Client: The target is a bacterial copper chaperone: MTITLTVNGMNCGHCTQTITKAIMAIDAKATVETDIPSKTVKVSTEVDREKISAAVVDAGYDVLSIV

The starting antibody Fv is: VH: EVQLVESGGGLVQPGGSLRLSCAASGFTISMKWMNWVRQAPGKGLEWVGEILKLGKNVTTHYAESVKGRFTISRDDSKNSLYLQMNSLKTEDTAVYYCARNDIKDEDDDDENYHVNPWGQGTTVTVSS VL: DIVMTQTPLSLSVTPGQPASISCKSSQSVLFRKGKYLLNWVLQKPGQSPQRLIYEASNRDSGVPDRFSGSGSGTDFTLKISRVEAEDVGVYYCMQFMGPPTFGQGTKLEIK

In silico complex, binder last:
């Protein structure tokens, strides 16, 4: 299952590192693709989308939308 | 006993190739920015390149002076970082260091974070 | 690339006197929450580099409290309140907000 989060505050490579680590901490098998210009995080995971969003928020980033 | 140990340096002719290794112990390089930095004789520190592996996604960046000739790789199962150097030039003569460039995170082991993130260096000499 | 400019490039100090080294970046190195991705590194004669200060102002464990880092935005300073003979070497500032870059180095000598 693939979800796409739009994330505010993801403006550098260390941001993408932080977000990806937070997601992988709740699903080690997740595939995470980040794109700074579009502010998107695409996650291939079996974990519930609300848990993925919560992990990103807990890492200190605003989740603007989930699709 | 947290440390980074470089190896594989030596004497090589211009146009030759050499592979450097950096073994990390006492901490894992998984999901950390790891770097190669070099220092030519009598000169300052010069960044060579960096690598981050996040799951299947591997990101590398290189200094313009080495782009296309050097390749950074890592083997997380051996906790090791590598630098493949091809088409070597005399201006590549330097001591090569591996280094950890990371942000202090809440989840980091505080004692391990404070251990010096620089290795001891390995010398590469490119000469006829 | 973010250019790091150090001043002075050379510093000769009487033991016990203070020293101050300036580092200016061509762009902000602020990551977030007041974290500046700027380190101070010392290379003593004949040795590999060692980190002294991380994130602009935090001393690594074992670094004497006579070393302090300060600054924000693009302007950073390393101060040594009382220089000792063991402090000789070359001091570099470096940033890692983007691909890492180093200042030119400041050579500290005892006069």
């Amino acid at each position: 299952m693939t979800i796409t989060l739009t994330v505010n505050g993801m403006n550098c490579g260390h941001c993408t590192q932080t977000i990806t680590k937070a997601i992988m901490a709740i699903d080690a098998k997740a595939t995470v693709e980040t794109d700074i210009p579009s502010k998107t995080v695409k996650v291939s995971t079996e974990v519930d989308r609300e848990k993925i969003s919560a992990a990103v928020v807990d890492a200190g980033y605003d989740v603007l939308s989930i699709v | 006993e947290v440390q980074l140990v470089e190896s594989g340096g030596g004497l090589v002719q211009p146009g030759g190739s050499l592979r450097l290794s950096c073994a990390a112990s006492g901490f894992t390089i998984s999901m950390k920015w790891m770097n190669w930095v070099r220092q030519a004789p009598g000169k300052g520190l010069e960044w060579v390149g960096e690598i981050l592996k996040l799951g299947k996604n591997v990101t590398t960046h290189y200094a313009e002076s080495v782009k296309g000739r050097f390749t950074i790789s890592r083997d997380d199962s051996k906790n090791s970082l590598y630098l493949q150097m091809n088409s070597l030039k005399t201006e590549d003569t330097a001591v090569y260091y591996c280094a950890r460039n990371d942000i202090k995170d809440e989840d980091d082991d505080d004692e391990n974070y404070h251990v010096n993130p620089w290795g001891q260096g390995t010398t590469v000499t490119v000469s006829s | 690339d973010i250019v790091m400019t150090q001043t002075p490039l050379s510093l000769s100090v009487t033991p016990g006197q203070p020293a101050s080294i300036s580092c200016k970046s061509s762009q902000s190195v602020l990551f977030r929450k007041g974290k500046y991705l700027l380190n101070w590194v010392l290379q003593k004669p004949g040795q590999s580099p060692q980190r002294l200060i991380y994130e602009a102002s935090n001393r690594d464990s074992g670094v004497p409290d006579r070393f302090s880092g300060s600054g924000s935005g693009t302007d950073f300073t390393l101060k040594i309140s009382r220089v000792e003979a063991e402090d000789v070497g070359v001091y570099y500032c470096m940033q890692f907000m983007g691909p890492p870059t180093f200042g030119q180095g400041t050579k500290l000598e005892i006069k």

Consultant: All structures and outcomes here are computed rather than measured, with each replacement's effect inferred from the predicted interface.

Client: Numbering each chain sequentially, what does VH I103L in CDR-H3 do?

Consultant: The predicted effect is neutral. Leucine only rearranges the branching of a hydrophobic side chain, and neither version has a reliable placement on the target. The starting design remains the baseline.

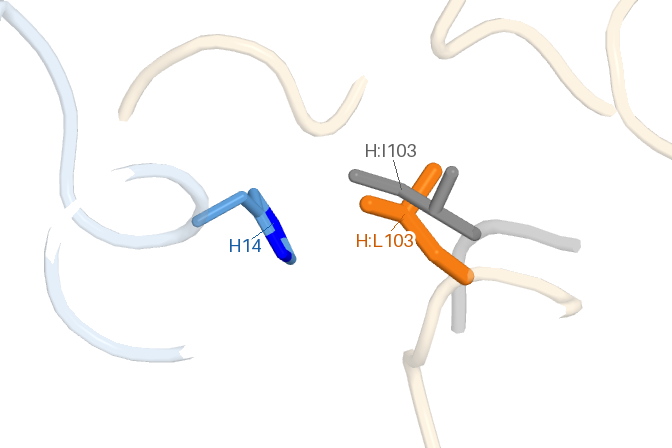
VH I103L with target H14, showing the old side chain in gray, the new one in orange and the target in blue. These views use one predicted model apiece and draw its polar contacts as dashes; some don't hold up in repeat predictions, and the text doesn't count them.

Client: What about VH K32L in CDR-H1?

Consultant: Expected affinity is about the same, so it is not kept. The lysine had no dependable contacts to compare, and the uncharged leucine only grazes Q17 on a target helix.

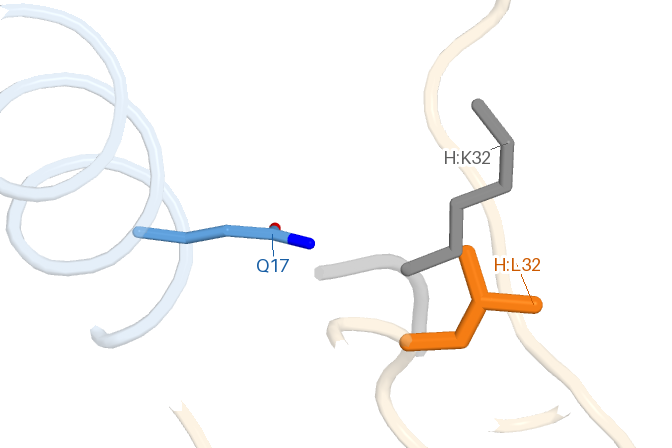
VH K32L with target Q17.

Client: And reversing a charge in CDR-H3, with VH D105K?

Consultant: The modelled interaction hardly changes, and the baseline stays. The aspartate's position at the interface was uncertain, and the lysine finds no consistent partner on the target, which may be why its charge matters little.

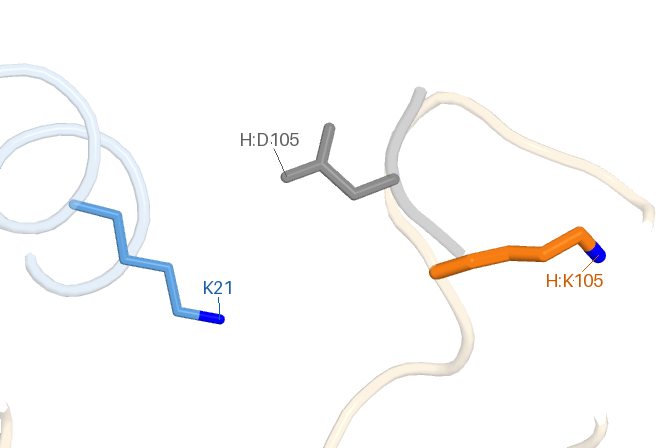
VH D105K with target K21.

Client: How does VH L52H in CDR-H2 fare?

Consultant: It performs like the baseline in silico and is set aside. Where the leucine could not be placed reliably, histidine rests against target Q17 and hydrogen-bonds to it. A plausible new bond does not by itself make a better design.

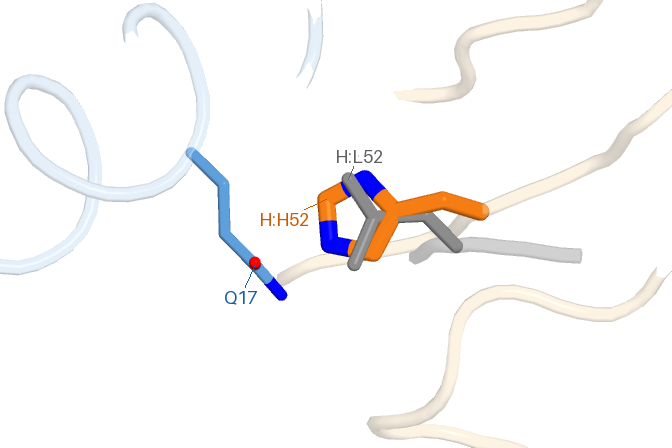
VH L52H with target Q17.

Client: What happens with VL R32L in CDR-L1?

Consultant: No real change in affinity is predicted, so arginine stays. The docking is uncertain with either the charged or the hydrophobic side chain, leaving no contacts to interpret.

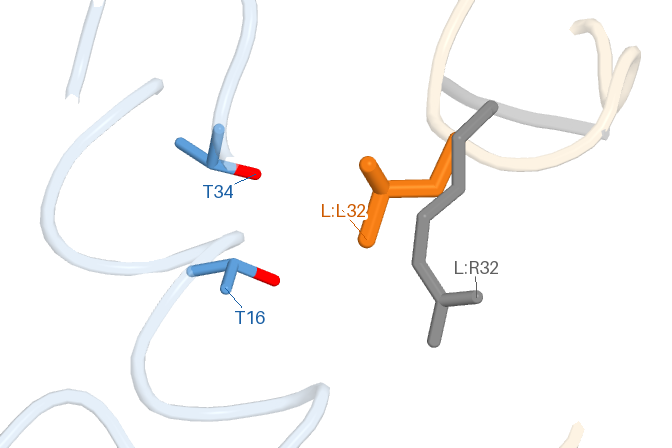
VL R32L with target T16 and T34, the old binder laid onto the new pose.

Client: And its neighbour, VL F31W?

Consultant: This is expected to enhance affinity, and it becomes the baseline. The phenylalanine version had no settled binding mode, whereas tryptophan lies against C15 in a target helix. Its larger ring probably offers that fairly nonpolar side chain more surface, helping to define the pose.

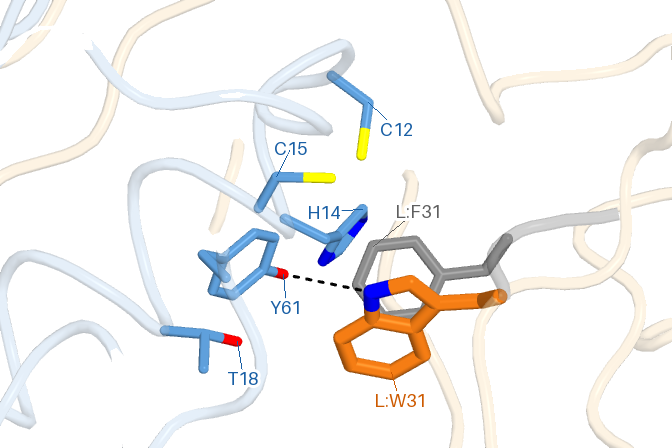
VL F31W with target C12, H14, C15, T18 and Y61.

Client: From there, what does VH W33T in CDR-H1 do?

Consultant: It is predicted to destabilize the complex greatly and is dropped. The tryptophan covers target G13, H14 and Q17 and hydrogen-bonds to Q17. With threonine the docking becomes uncertain, presumably because so small a side chain cannot span that stretch of helix.

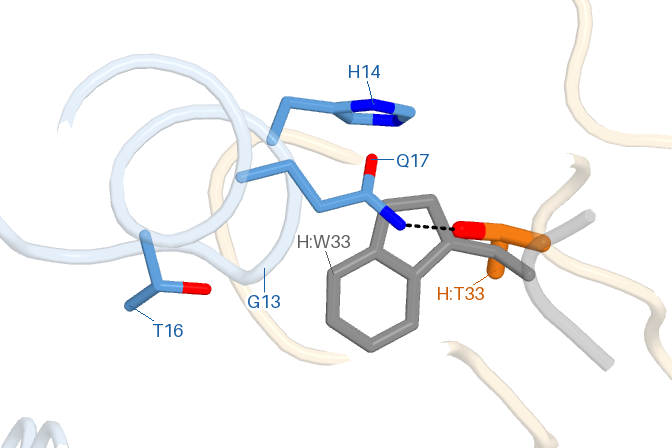
VH W33T with target G13, H14, T16 and Q17.

Client: What about VH N57D in CDR-H2?

Consultant: The predicted effect is about nil, so asparagine stays. It hydrogen-bonds to the backbone of target A30 and V32 and sits against T31 and V32. Aspartate, lacking the amide donor, only skims target V32, E33 and T34, and the pose shifts. VH W33 loses its bond to target Q17, and VH L54 leaves target K21 and M24. VH M31 takes over that packing and bonds to Q17 through its own backbone, which may compensate.

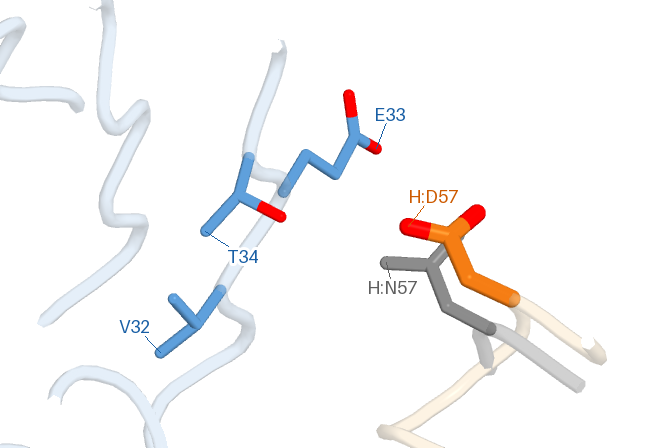
VH N57D with target V32, E33 and T34, the old binder laid onto the new pose.

Client: And VH N57R at the same position?

Consultant: That mutant underperforms in silico and is not kept. The asparagine's backbone bonds give way to no reliable pose at all. Since aspartate is tolerated, the likelier problem is arginine's length or positive charge beside the target strand.

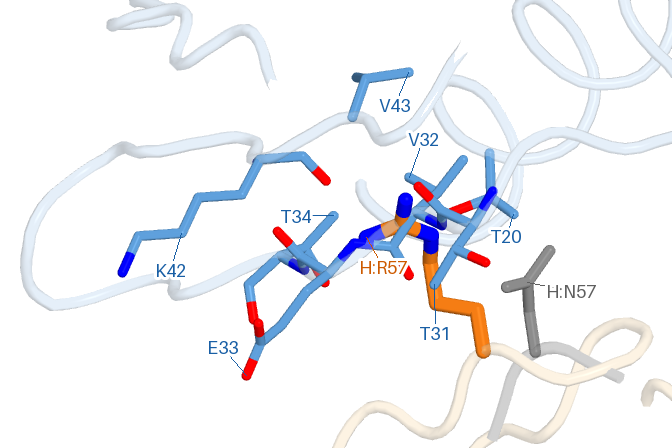
VH N57R laid onto the earlier design's pose, with target residues including T20, T31 and V32.

Client: What does VL P99L in CDR-L3 do?

Consultant: The modelled interaction gets stronger, and this replacement joins VL F31W in the baseline. Proline only brushes target N11, and leucine has no persistent target contact, so the contacts do not explain the gain. Freeing the loop from a proline constraint is one possibility.

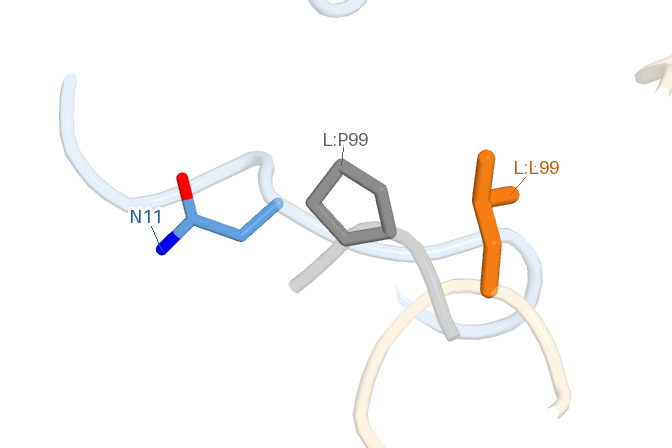
VL P99L with target N11.

Client: And next door, VL G98S?

Consultant: Predicted affinity holds level, and glycine stays. Both residues make only glancing contact with target loop residues N11 and C12, so the added hydroxyl seems to contribute little.

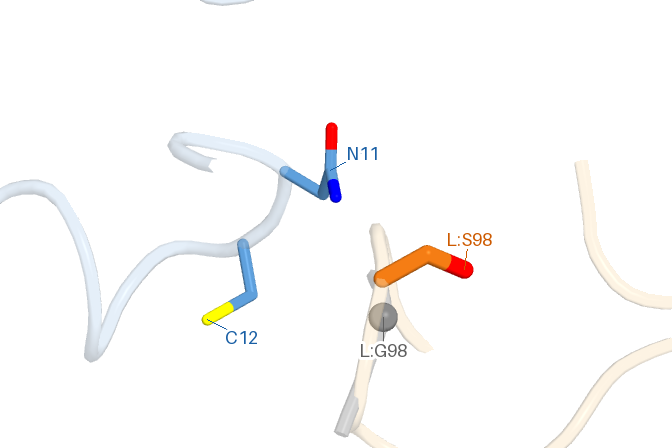
VL G98S with target N11 and C12.

Client: How about VL M97A in the same loop?

Consultant: It outperforms the baseline by a wide margin in silico and is carried forward. Methionine grazes target C12, while alanine grazes both N11 and C12. Elsewhere, VH D107 gains a hydrogen bond to target H14. A small nonpolar side chain here may let the surrounding loops settle better, making the benefit indirect.

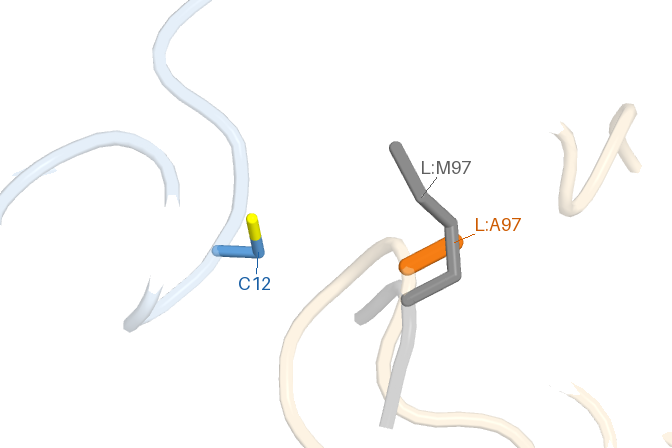
VL M97A with target C12.

Client: What does VL R32Q do on this baseline?

Consultant: It is expected to reduce affinity sharply, so arginine is retained. Arginine hydrogen-bonds to target Y61 and the backbone of A59. The shorter, neutral glutamine scarcely reaches them, and the bond from VH D107 to target H14 also goes. Arginine's reach and donor groups appear to matter once the pose is settled, which could explain why VL R32L was neutral in the starting design.

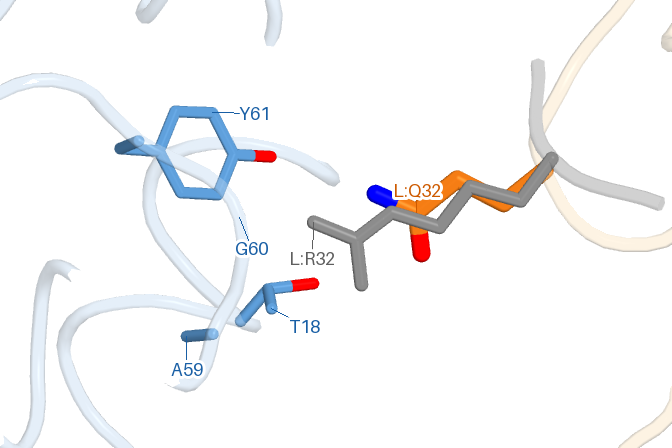
VL R32Q with target T18, A59, G60 and Y61.

Client: And VH N101D in CDR-H3?

Consultant: The predicted effect is strongly negative, and the baseline stands. Asparagine lightly touches target H14, while aspartate keeps no regular target contact, and VH D107 loses its bond to H14. Another negative charge in this already acidic loop may disturb its shape.

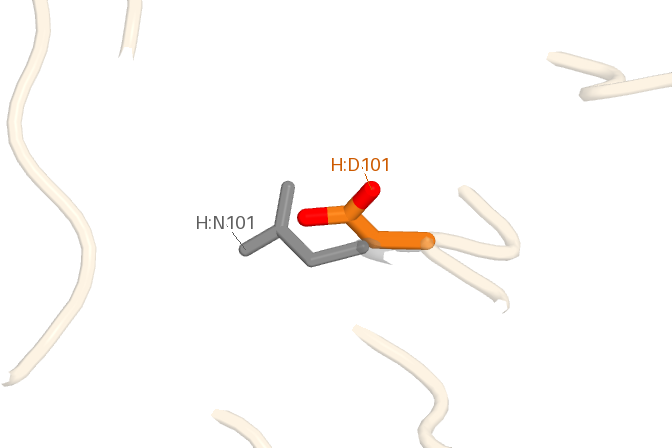
VH N101D, with no target residue close enough to be drawn.

Client: What about VL A97S?

Consultant: The modelled interaction gets weaker, so alanine stays. Serine has the same faint contacts with target N11 and C12, and VL W31 even gains packing against C12, so the contacts do not account for the loss. Perhaps the hydroxyl is poorly accommodated; small size alone seems insufficient.

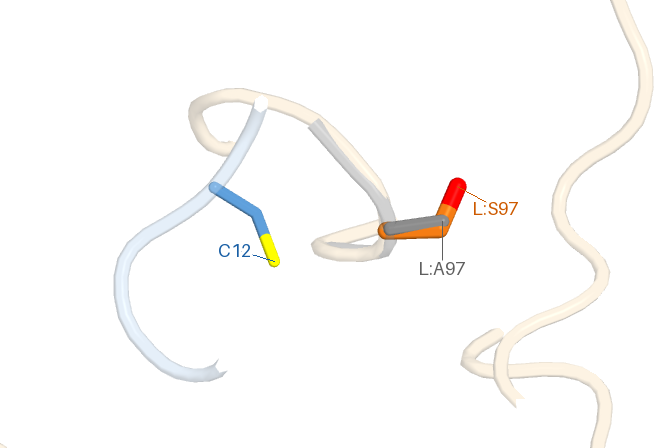
VL A97S with target C12.

Client: And VH W33Y?

Consultant: This is predicted to destabilize the complex substantially and is not adopted. Tyrosine still lies against target G13 and H14 but lacks tryptophan's packing and hydrogen bond with Q17. The bonds from VH D107 to target H14 and from VL R32 to target Y61 also disappear. New backbone bonds, from VH N101 to target H14 and VH E106 to target K21, do not make up the difference. Together with threonine, this suggests a need for tryptophan's full ring system and its NH donor.

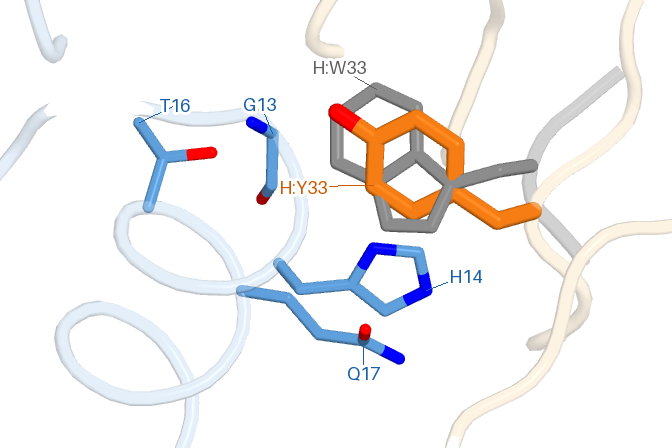
VH W33Y with target G13, H14, T16 and Q17.

Client: Which design comes out best overall?

Consultant: The one carrying VL F31W/M97A/P99L, with VH unchanged. It far outperforms the start in silico and has a confidently predicted interface. Its sequence is: VH: EVQLVESGGGLVQPGGSLRLSCAASGFTISMKWMNWVRQAPGKGLEWVGEILKLGKNVTTHYAESVKGRFTISRDDSKNSLYLQMNSLKTEDTAVYYCARNDIKDEDDDDENYHVNPWGQGTTVTVSS VL: DIVMTQTPLSLSVTPGQPASISCKSSQSVLWRKGKYLLNWVLQKPGQSPQRLIYEASNRDSGVPDRFSGSGSGTDFTLKISRVEAEDVGVYYCMQFAGLPTFGQGTKLEIK

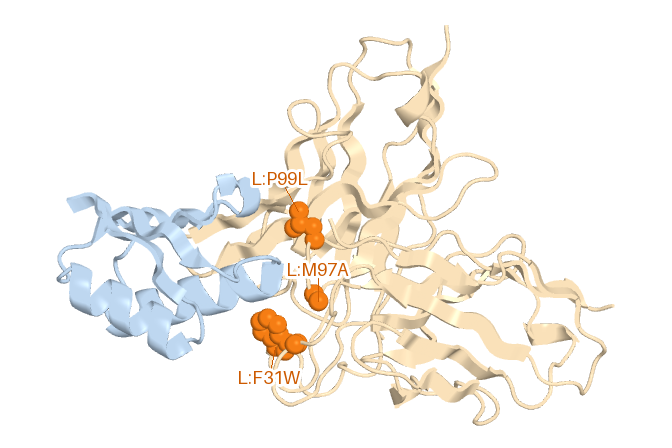
The whole final complex, with the target pale blue, the binder pale orange and side chains that differ from the start as orange spheres.

Client: So what does this target want from a binder?

Consultant: The predictions favor broad aromatic cover of the target helix from G13 to Q17. VH W33 spans G13, H14 and Q17, while VL W31 lies against H14 and C15. Target H14 also receives packing from VH I103 and VL F96 and a hydrogen bond from VH D107, a bond lost in several of the poorest mutants.

Around that centre, they favor hydrogen-bond donors that reach the target's backbone: VL R32 for target A59, along with its bond to Y61, and VH K56 and N57 for the stretch from target K29 to V32, although aspartate is tolerated at VH 57 in a shifted pose. VH L52 and L54 add hydrophobic contact at target Q17, with L54 extending to T20, K21 and M24, and framework VH H61 meets target I36. Several of these roles rest on modelled contacts alone. In CDR-L3, alanine at VL 97 and leucine at VL 99 are preferred despite little direct contact.

The predictions argue against shrinking VH W33, shortening VL R32 to glutamine, putting arginine at VH 57 or aspartate at VH 101, and using methionine or serine at VL 97.